Substitutions in a minibinder against a Hansschlegelia acyltransferase

The target is an acyltransferase from Hansschlegelia.

Target sequence: MTDEPFDETDPRNNRVTYAGDRTDMPSVLAIGGDGNRVDLGSGGKLAGLQITVKGSRNRLTIGDGCILNGRIVIKGNGRTVRIGARTTFQHVTLYSVEGCDVTIGEDCMFSKRIEIRTSDSHSIIDRTTGLRLNRPGSVTIGDHVWIGLDAVVSKGVRIPEHSIVGAKSFVNKSFYEPYVLIAGVPAAIIRRNVDWDRRLLPFEAAPALREA

Starting binder: MDGKFKNSIIFHPNFDESLSDEEDLERLVRRAEEAARAQGYDIDSEDFKASNYVAVEDEDGEFTVRRIN

A model of the two together, with the target as the first chain:
């Protein structure tokens, strides 16, 4: 029973697929609107994840082997959220709103109390023109990115592959150079030519042991 | 999330924008549990697995729970 593929479509054409153990599915997945699609990878653990989809024709794709805790909120129409295989969240709140997308690569490691958002969710108004200043923007995070505790990733930013975002950083602009440490409020590159490893390697270990 | 409808899918909910996302999801899960009980599902059984069911809320706010295979 719990090992059977999950593939359900409602009368409004919202569809959810999952081919793994159903006890590893999100703790709750609420889908409103029409034509939304949620494709969940197998081999991971999503039971600590809550998902809300508000609106229509949105797509959420979670790759295989993901261990995700926190909350994903998709609000609006035509949004795409993709999380690559083997990515882990200790606890992340992710907002994809205002016609923007979120892409997170494979093998990322995100810590706790992280917030990722495509919008400020309110308006900053120029008093002279009456026009709104704070445009929303998609967020793109590459493969093998480590994001430390309490970091905030703001609207419209790109974080390159093989980078590290230091704890408590506020990332409010795009970075394109991979293999960097990005940190601060606001965040900046503070070290180049670095990478990271999920393993706690011996401090004096030779590079060849790390690469094996 | 306290409740019997852990690992559940809720289609077409009427979201309550006056609540936080977490509070609203808790409300929706509670409504699904109430509906399942009213429909005669034994959700307190050791054999009950919410992942075998989906909940649907109609435009009048009535929840219907159905078994999936």
């Amino acid at each position: 029973m719990t090992d059977e593929p999950f593939d359900e479509t409602d009368p409004r054409n919202n569809r959810v697929t999952y081919a793994g153990d159903r006890t590893d599915m999100p703790s709750v997945l609420a889908i409103g609107g029409d034509g939304n699609r949620v494709d969940l990878g197998s081999g991971g653990k999503l039971a600590g994840l809550q998902i809300t989809v508000k609106g229509s024709r949105n797509r959420l794709t979670i790759g295989d082997g993901c261990i995700l805790n926190g909350r994903i909120v998709i609000k609006g129409n035509g949004r795409t959220v993709r999380i690559g295989a083997r990515t882990t969240f200790q606890h992340v709140t992710l907002y994809s709103v205002e016609g923007c997308d979120v892409t997170i690569g494979e093998d990322c490691m995100f810590s706790k109390r992280i917030e990722i958002r495509t919008s400020d969710s309110h308006s900053i108004i120029d008093r002279t023109t009456g026009l709104r200043l704070n445009r929303p923007g998609s967020v793109t995070i590459g493969d093998h990115v480590w994001i430390g505790l309490d970091a905030v990733v703001s609207k419209g930013v790109r974080i390159p592959e093989h980078s590290i975002v230091g704890a408590k950083s506020f990332v409010n602009k795009s970075f394109y150079e991979p293999y960097v440490l990005i940190a601060g409020v606001p965040a900046a590159i503070i070290r180049r030519n670095v990478d990271w490893d999920r393993r706690l390697l011996p401090f004096e270990a030779a590079p060849a042991l790390r690469e094996a | 999330m306290d409740g019997k409808f852990k690992n559940s899918i809720i289609f077409h909910p009427n979201f309550d924008e006056s609540l936080s996302d977490e509070e609203d999801l808790e409300r929706l899960v509670r409504r699904a549990e109430e509906a399942a009980r009213a429909q005669g599902y034994d959700i307190d059984s050791e054999d009950f697995k919410a992942s075998n069911y989906v909940a649907v809320e109609d435009e009048d706010g009535e929840f219907t729970v159905r078994r999936i295979n």

Everything said here about structures and binding is computed, not measured.

1. What happens with G3F near the binder's N-terminus and F11Y in its first strand? Result: The variant ranks higher and becomes the reference, the design to beat. Tyr11 keeps phenylalanine's packing against target Asp10, Asn14 and Ile31, and trades Val16 for Glu8. Its hydroxyl may suit these partly polar surroundings. Phe3 makes no steady contact, but neither substitution can be credited alone.

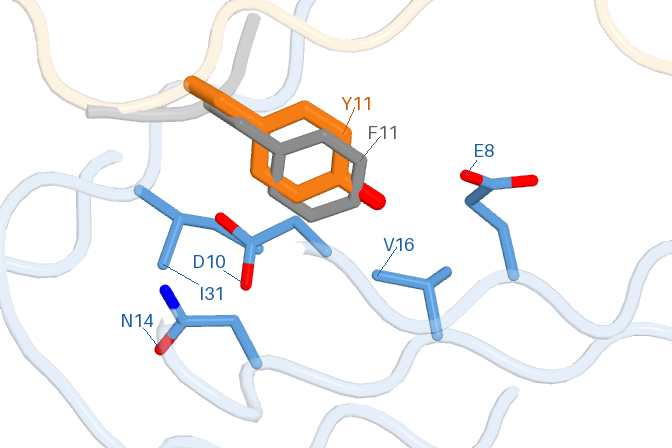
F11Y near target Glu8, Asp10, Asn14, Val16 and Ile31, with the old side chain gray, the new one orange and target residues blue. Throughout, dashed lines are the polar contacts of just the one model drawn; the text goes by what most predictions agree on, which may be fewer bonds.

2. How do N7G and S8I, neighbors in the first strand, fare? Result: They are predicted to be harmless but no help, so the reference stays. Gly7 gives up asparagine's contacts with target Thr23 and Met25. The backbone hydrogen bonds to target Ser27 and Leu29 persist, which may explain the tolerance.

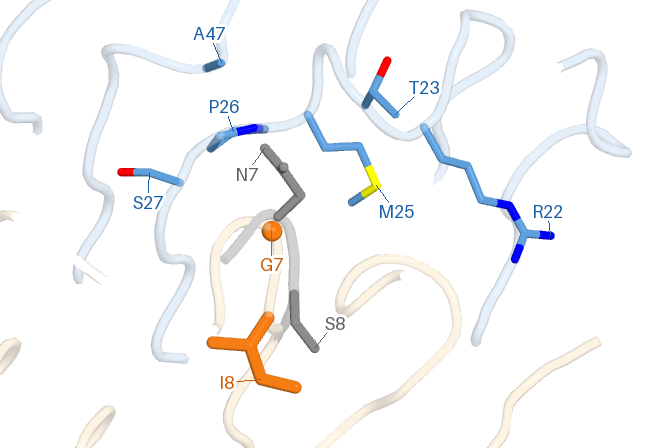
N7G and S8I near target Thr23, Met25, Pro26 and Ser27.

3. What if S8I comes with A50S in the second helix? Result: This variant is more likely to bind, by the model, and is the new reference. Ile8 keeps serine's backbone bond to target Leu29, adds one to Ser27 and packs against Val28. Branched, nonpolar isoleucine suits a strand beside valine. However, it brought no gain alongside N7G, and Ser50 may contribute despite having no steady target contact.

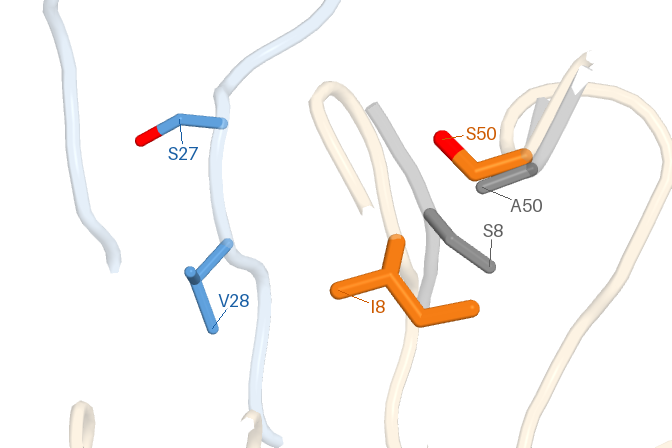
S8I and A50S, with target Ser27 and Val28.

4. What do the loop substitutions H12S and E17L do? Result: They make a poorer predicted binder and are dropped. Ser12 keeps the backbone bond to target Ile31 but loses histidine's hydrogen bond to Asp10 and its packing against Arg12. Leu17 rests against target Lys54, where glutamate formed salt bridges with Lys54 and Lys75. Either loss of polar pairing could be responsible.

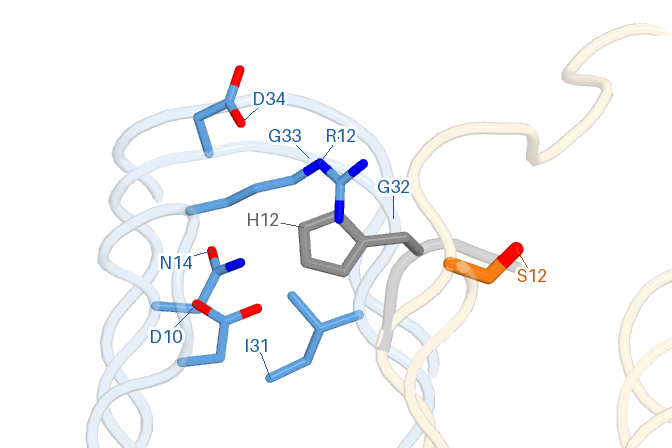
H12S near target Asp10, Arg12, Asn14 and Ile31.

5. How does the binder respond to K6F, just before the first strand, and D21E in the first helix? Result: Its rank is about the same, and the reference stands. Phe6 packs against target Ser27 and Ala47, where lysine made only glancing contact, to no evident benefit. Glu21 preserves aspartate's charge, its salt bridge to target Lys54 and its contact with Val73.

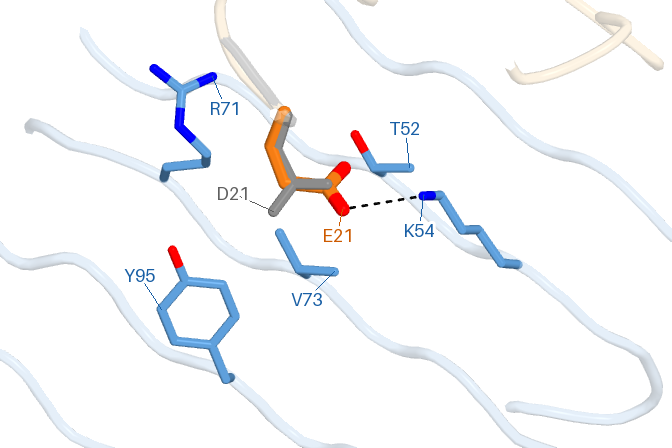
D21E near target Lys54, Arg71, Val73 and Tyr95.

6. What about N7G together with Y53F in the second strand? Result: The pair is predicted to be helpful, and the reference now carries both. Gly7 loses asparagine's hydrogen bonds to the backbone of target Thr23 and Met25, and neither ring at position 53 makes steady target contact. Elsewhere, binder Phe3 and Leu25 gain packing against target Val28, and binder Asp21 gains a salt bridge to Lys75. The interface may settle better, though the substituted residues' own contacts do not explain the gain.

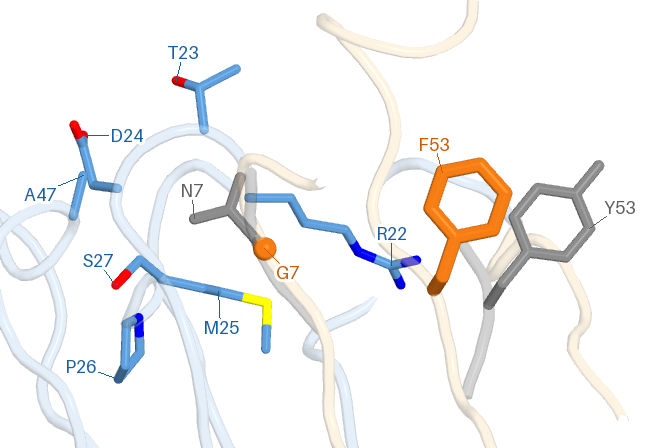
N7G and Y53F, with target Thr23, Met25, Pro26 and Ser27.

7. Do N14D and D60N, both in binder loops, matter? Result: The ranking is essentially unchanged, and neither is kept. One adds a negative charge and the other removes one, at positions with no steady target contact before or after.

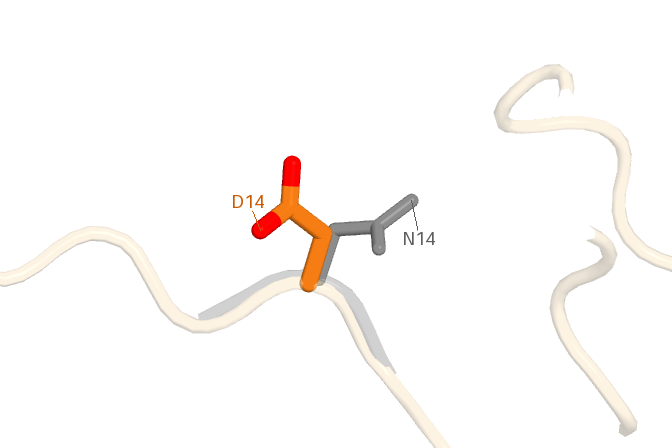
N14D, with no target residue close enough to draw.

8. What follows from E22V in the first helix and N52S in a loop? Result: The variant is about as likely to bind, by the model, so the reference remains. Val22 packs against target Arg71 as glutamate did. Ser52 loses asparagine's packing against target Arg22 but retains the hydrogen bond to its backbone. Neither original side chain appears essential.

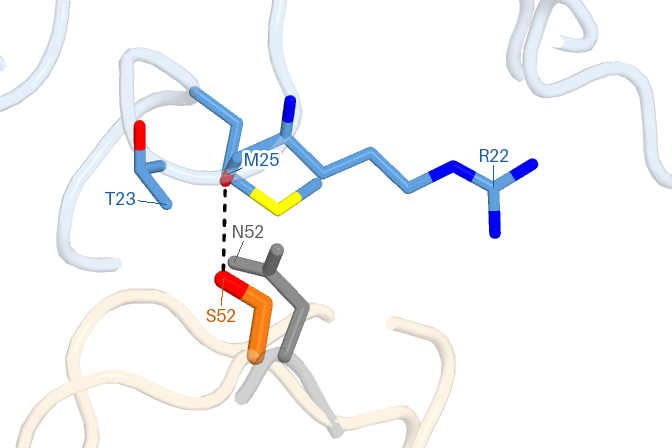
N52S near target Arg22, Thr23 and Met25.

9. What is the effect of P13W, just after the first strand, with D21V? Result: The variant ranks far lower and is discarded. The model cannot place it reliably, so its contacts are unknown. Valine cannot reproduce Asp21's salt bridges to target Lys54 and Lys75. Tryptophan also puts a bulky ring where a rigid proline only grazed target Ala30, Ile31 and Gly32. Either could disrupt the fit.

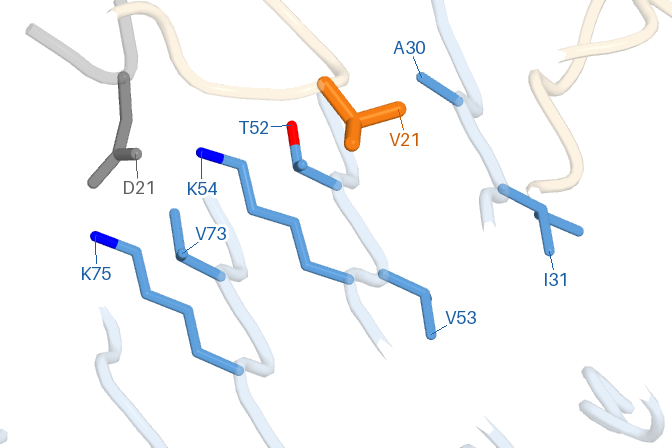
D21V laid onto the reference's pose, near target Lys54, Val73 and Lys75.

10. How do I8E and I9E in the first strand turn out? Result: They are predicted to be very harmful, leave the binding arrangement uncertain and are not kept. In the reference, Ile8 packs against target Val28, and Ile9 against target Phe6, Val16 and Leu29. Burying negative charges against these nonpolar side chains is probably costly.

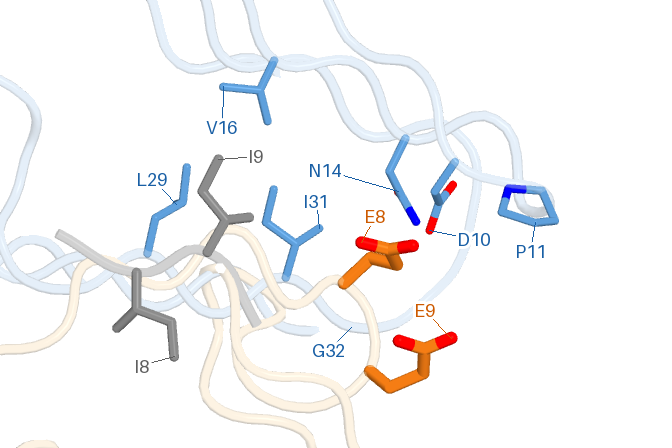
I8E and I9E laid onto the reference's pose, near target Val16, Leu29 and Ile31.

11. What comes of M1F at the N-terminus with I9Q? Result: This is a poorer predicted binder, and the reference holds. Residue 1 only brushes target Gln50 in either form. Gln9 still meets target Phe6 and Leu29 but loses Val16. Together with the glutamate variant, this suggests that position 9 prefers a hydrophobic side chain.

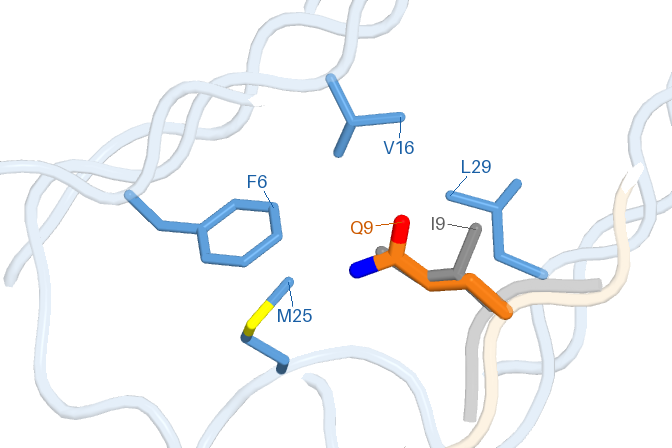
I9Q near target Phe6, Val16, Met25 and Leu29.

12. Where do Y11H in the first strand and E17Y in the following loop lead? Result: The variant is much less likely to bind, by the model, and is set aside with no dependable placement on the target. Histidine is smaller and more polar than Tyr11, which lay against target Asp10, Asn14, Val16 and Ile31. Tyrosine at 17 cannot form glutamate's salt bridge to target Lys54. The two effects cannot be separated.

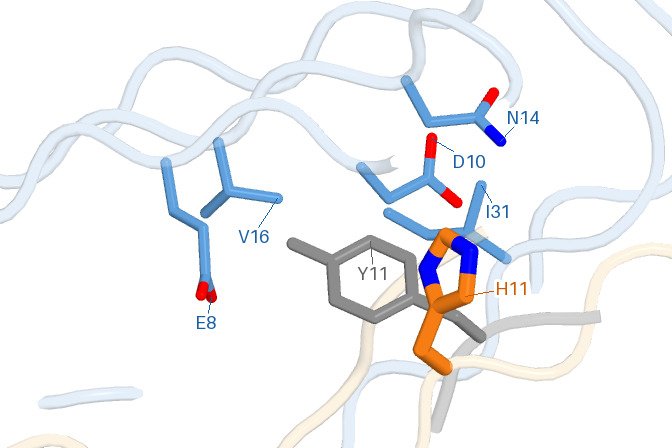
Y11H laid onto the reference's pose, near target Asp10, Asn14, Val16 and Ile31.

13. What happens with I10V in the first strand and L25E in the first helix? Result: The variant ranks far lower and goes no further. Val10 keeps its backbone bonds to target Leu29 and Ile31 but no longer reaches Ala30. Glu25 stays against target Gln50 and gains a salt bridge to Arg71, while losing leucine's contact with Val28. Binder Phe3 and Asp21 also lose contacts. The new charge pair apparently cannot make up for the thinner packing.

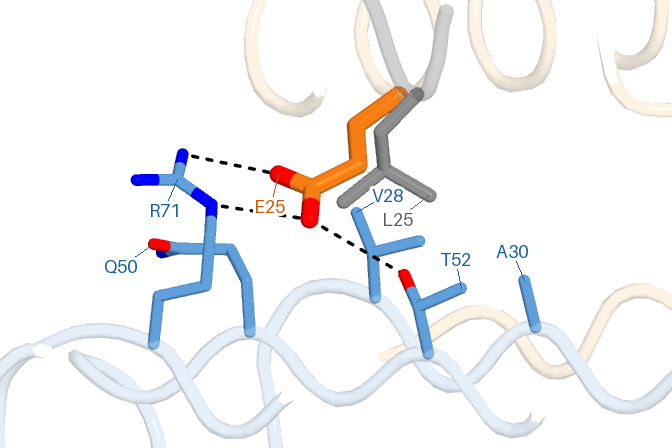
L25E near target Val28, Ala30, Gln50 and Arg71.

14. Do the loop substitutions E17N and N52Q make a difference? Result: They are predicted to be roughly neutral, so the reference is retained. Asn17 replaces the salt bridge to target Lys54 with a hydrogen bond, suggesting that a polar partner suffices there. Gln52 packs against target Arg22 without asparagine's hydrogen bond to its backbone.

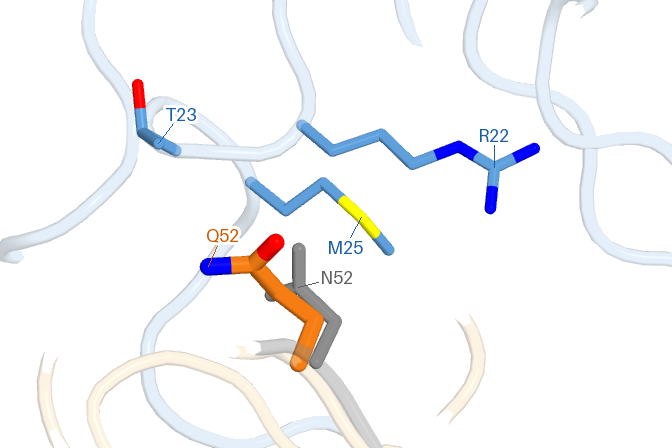
N52Q near target Arg22, Thr23 and Met25.

15. What about E46P in the second helix, paired with D60N? Result: The variant ranks lower and is not adopted. Neither position contacts the target steadily, yet binder Phe3 loses its packing against target Val28, and binder Asn52 its hydrogen bond to target Arg22. Since D60N was tolerated alongside N14D, proline is the likelier cause, perhaps by distorting the helix.

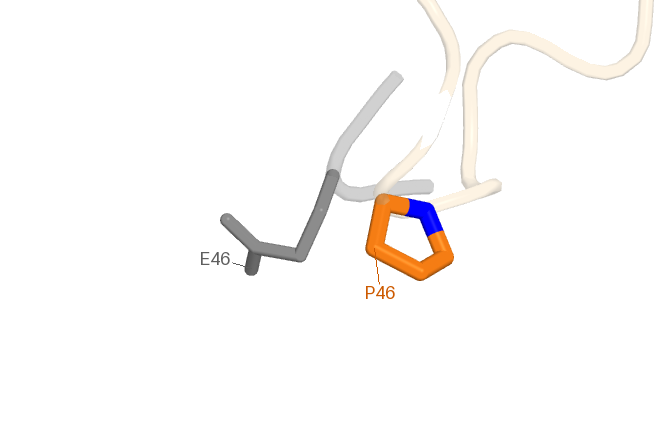
E46P, with no target residue close enough to draw.

The best design is variant 6, which carries G3F, N7G, S8I, F11Y, A50S and Y53F. It is a far better predicted binder than the start, with a confidently modelled interface.

Final binder: MDFKFKGIIIYHPNFDESLSDEEDLERLVRRAEEAARAQGYDIDSEDFKSSNFVAVEDEDGEFTVRRIN

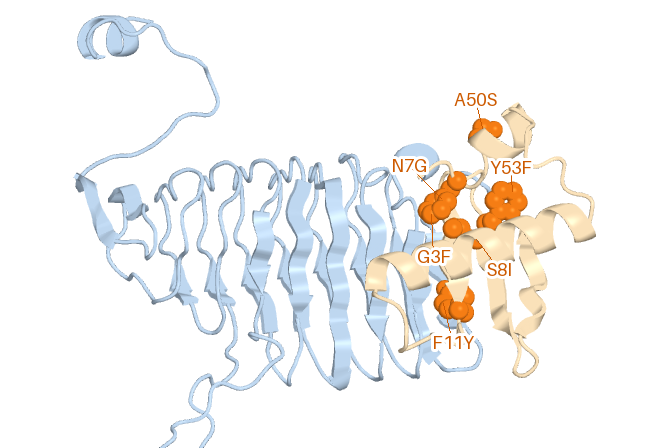
The final complex, with the target pale blue, the binder pale orange and side chains that differ from the start as orange spheres.

What does this target want from a binder? The predictions favor a strand whose backbone pairs with target Ser27, Leu29 and Ile31. Its side chains are best kept hydrophobic, with binder Ile8 against target Val28, Ile9 against Phe6, Val16 and Leu29, and Ile10 against Ala30. Next come binder Tyr11 and His12, both reaching target Asp10. Binder Phe3, Leu25 and Val29 add nonpolar cover for target Val28.

Around target Lys54 and Lys75, the predictions favor an acid at binder position 21 and an acid or small amide at 17. Binder positions 7, 22 and 52 are more forgiving. They disfavor charged or polar residues in the hydrophobic contacts, loss of the lysines' polar partners, and proline in the second helix. Because substitutions came in pairs, each single-position preference remains an inference.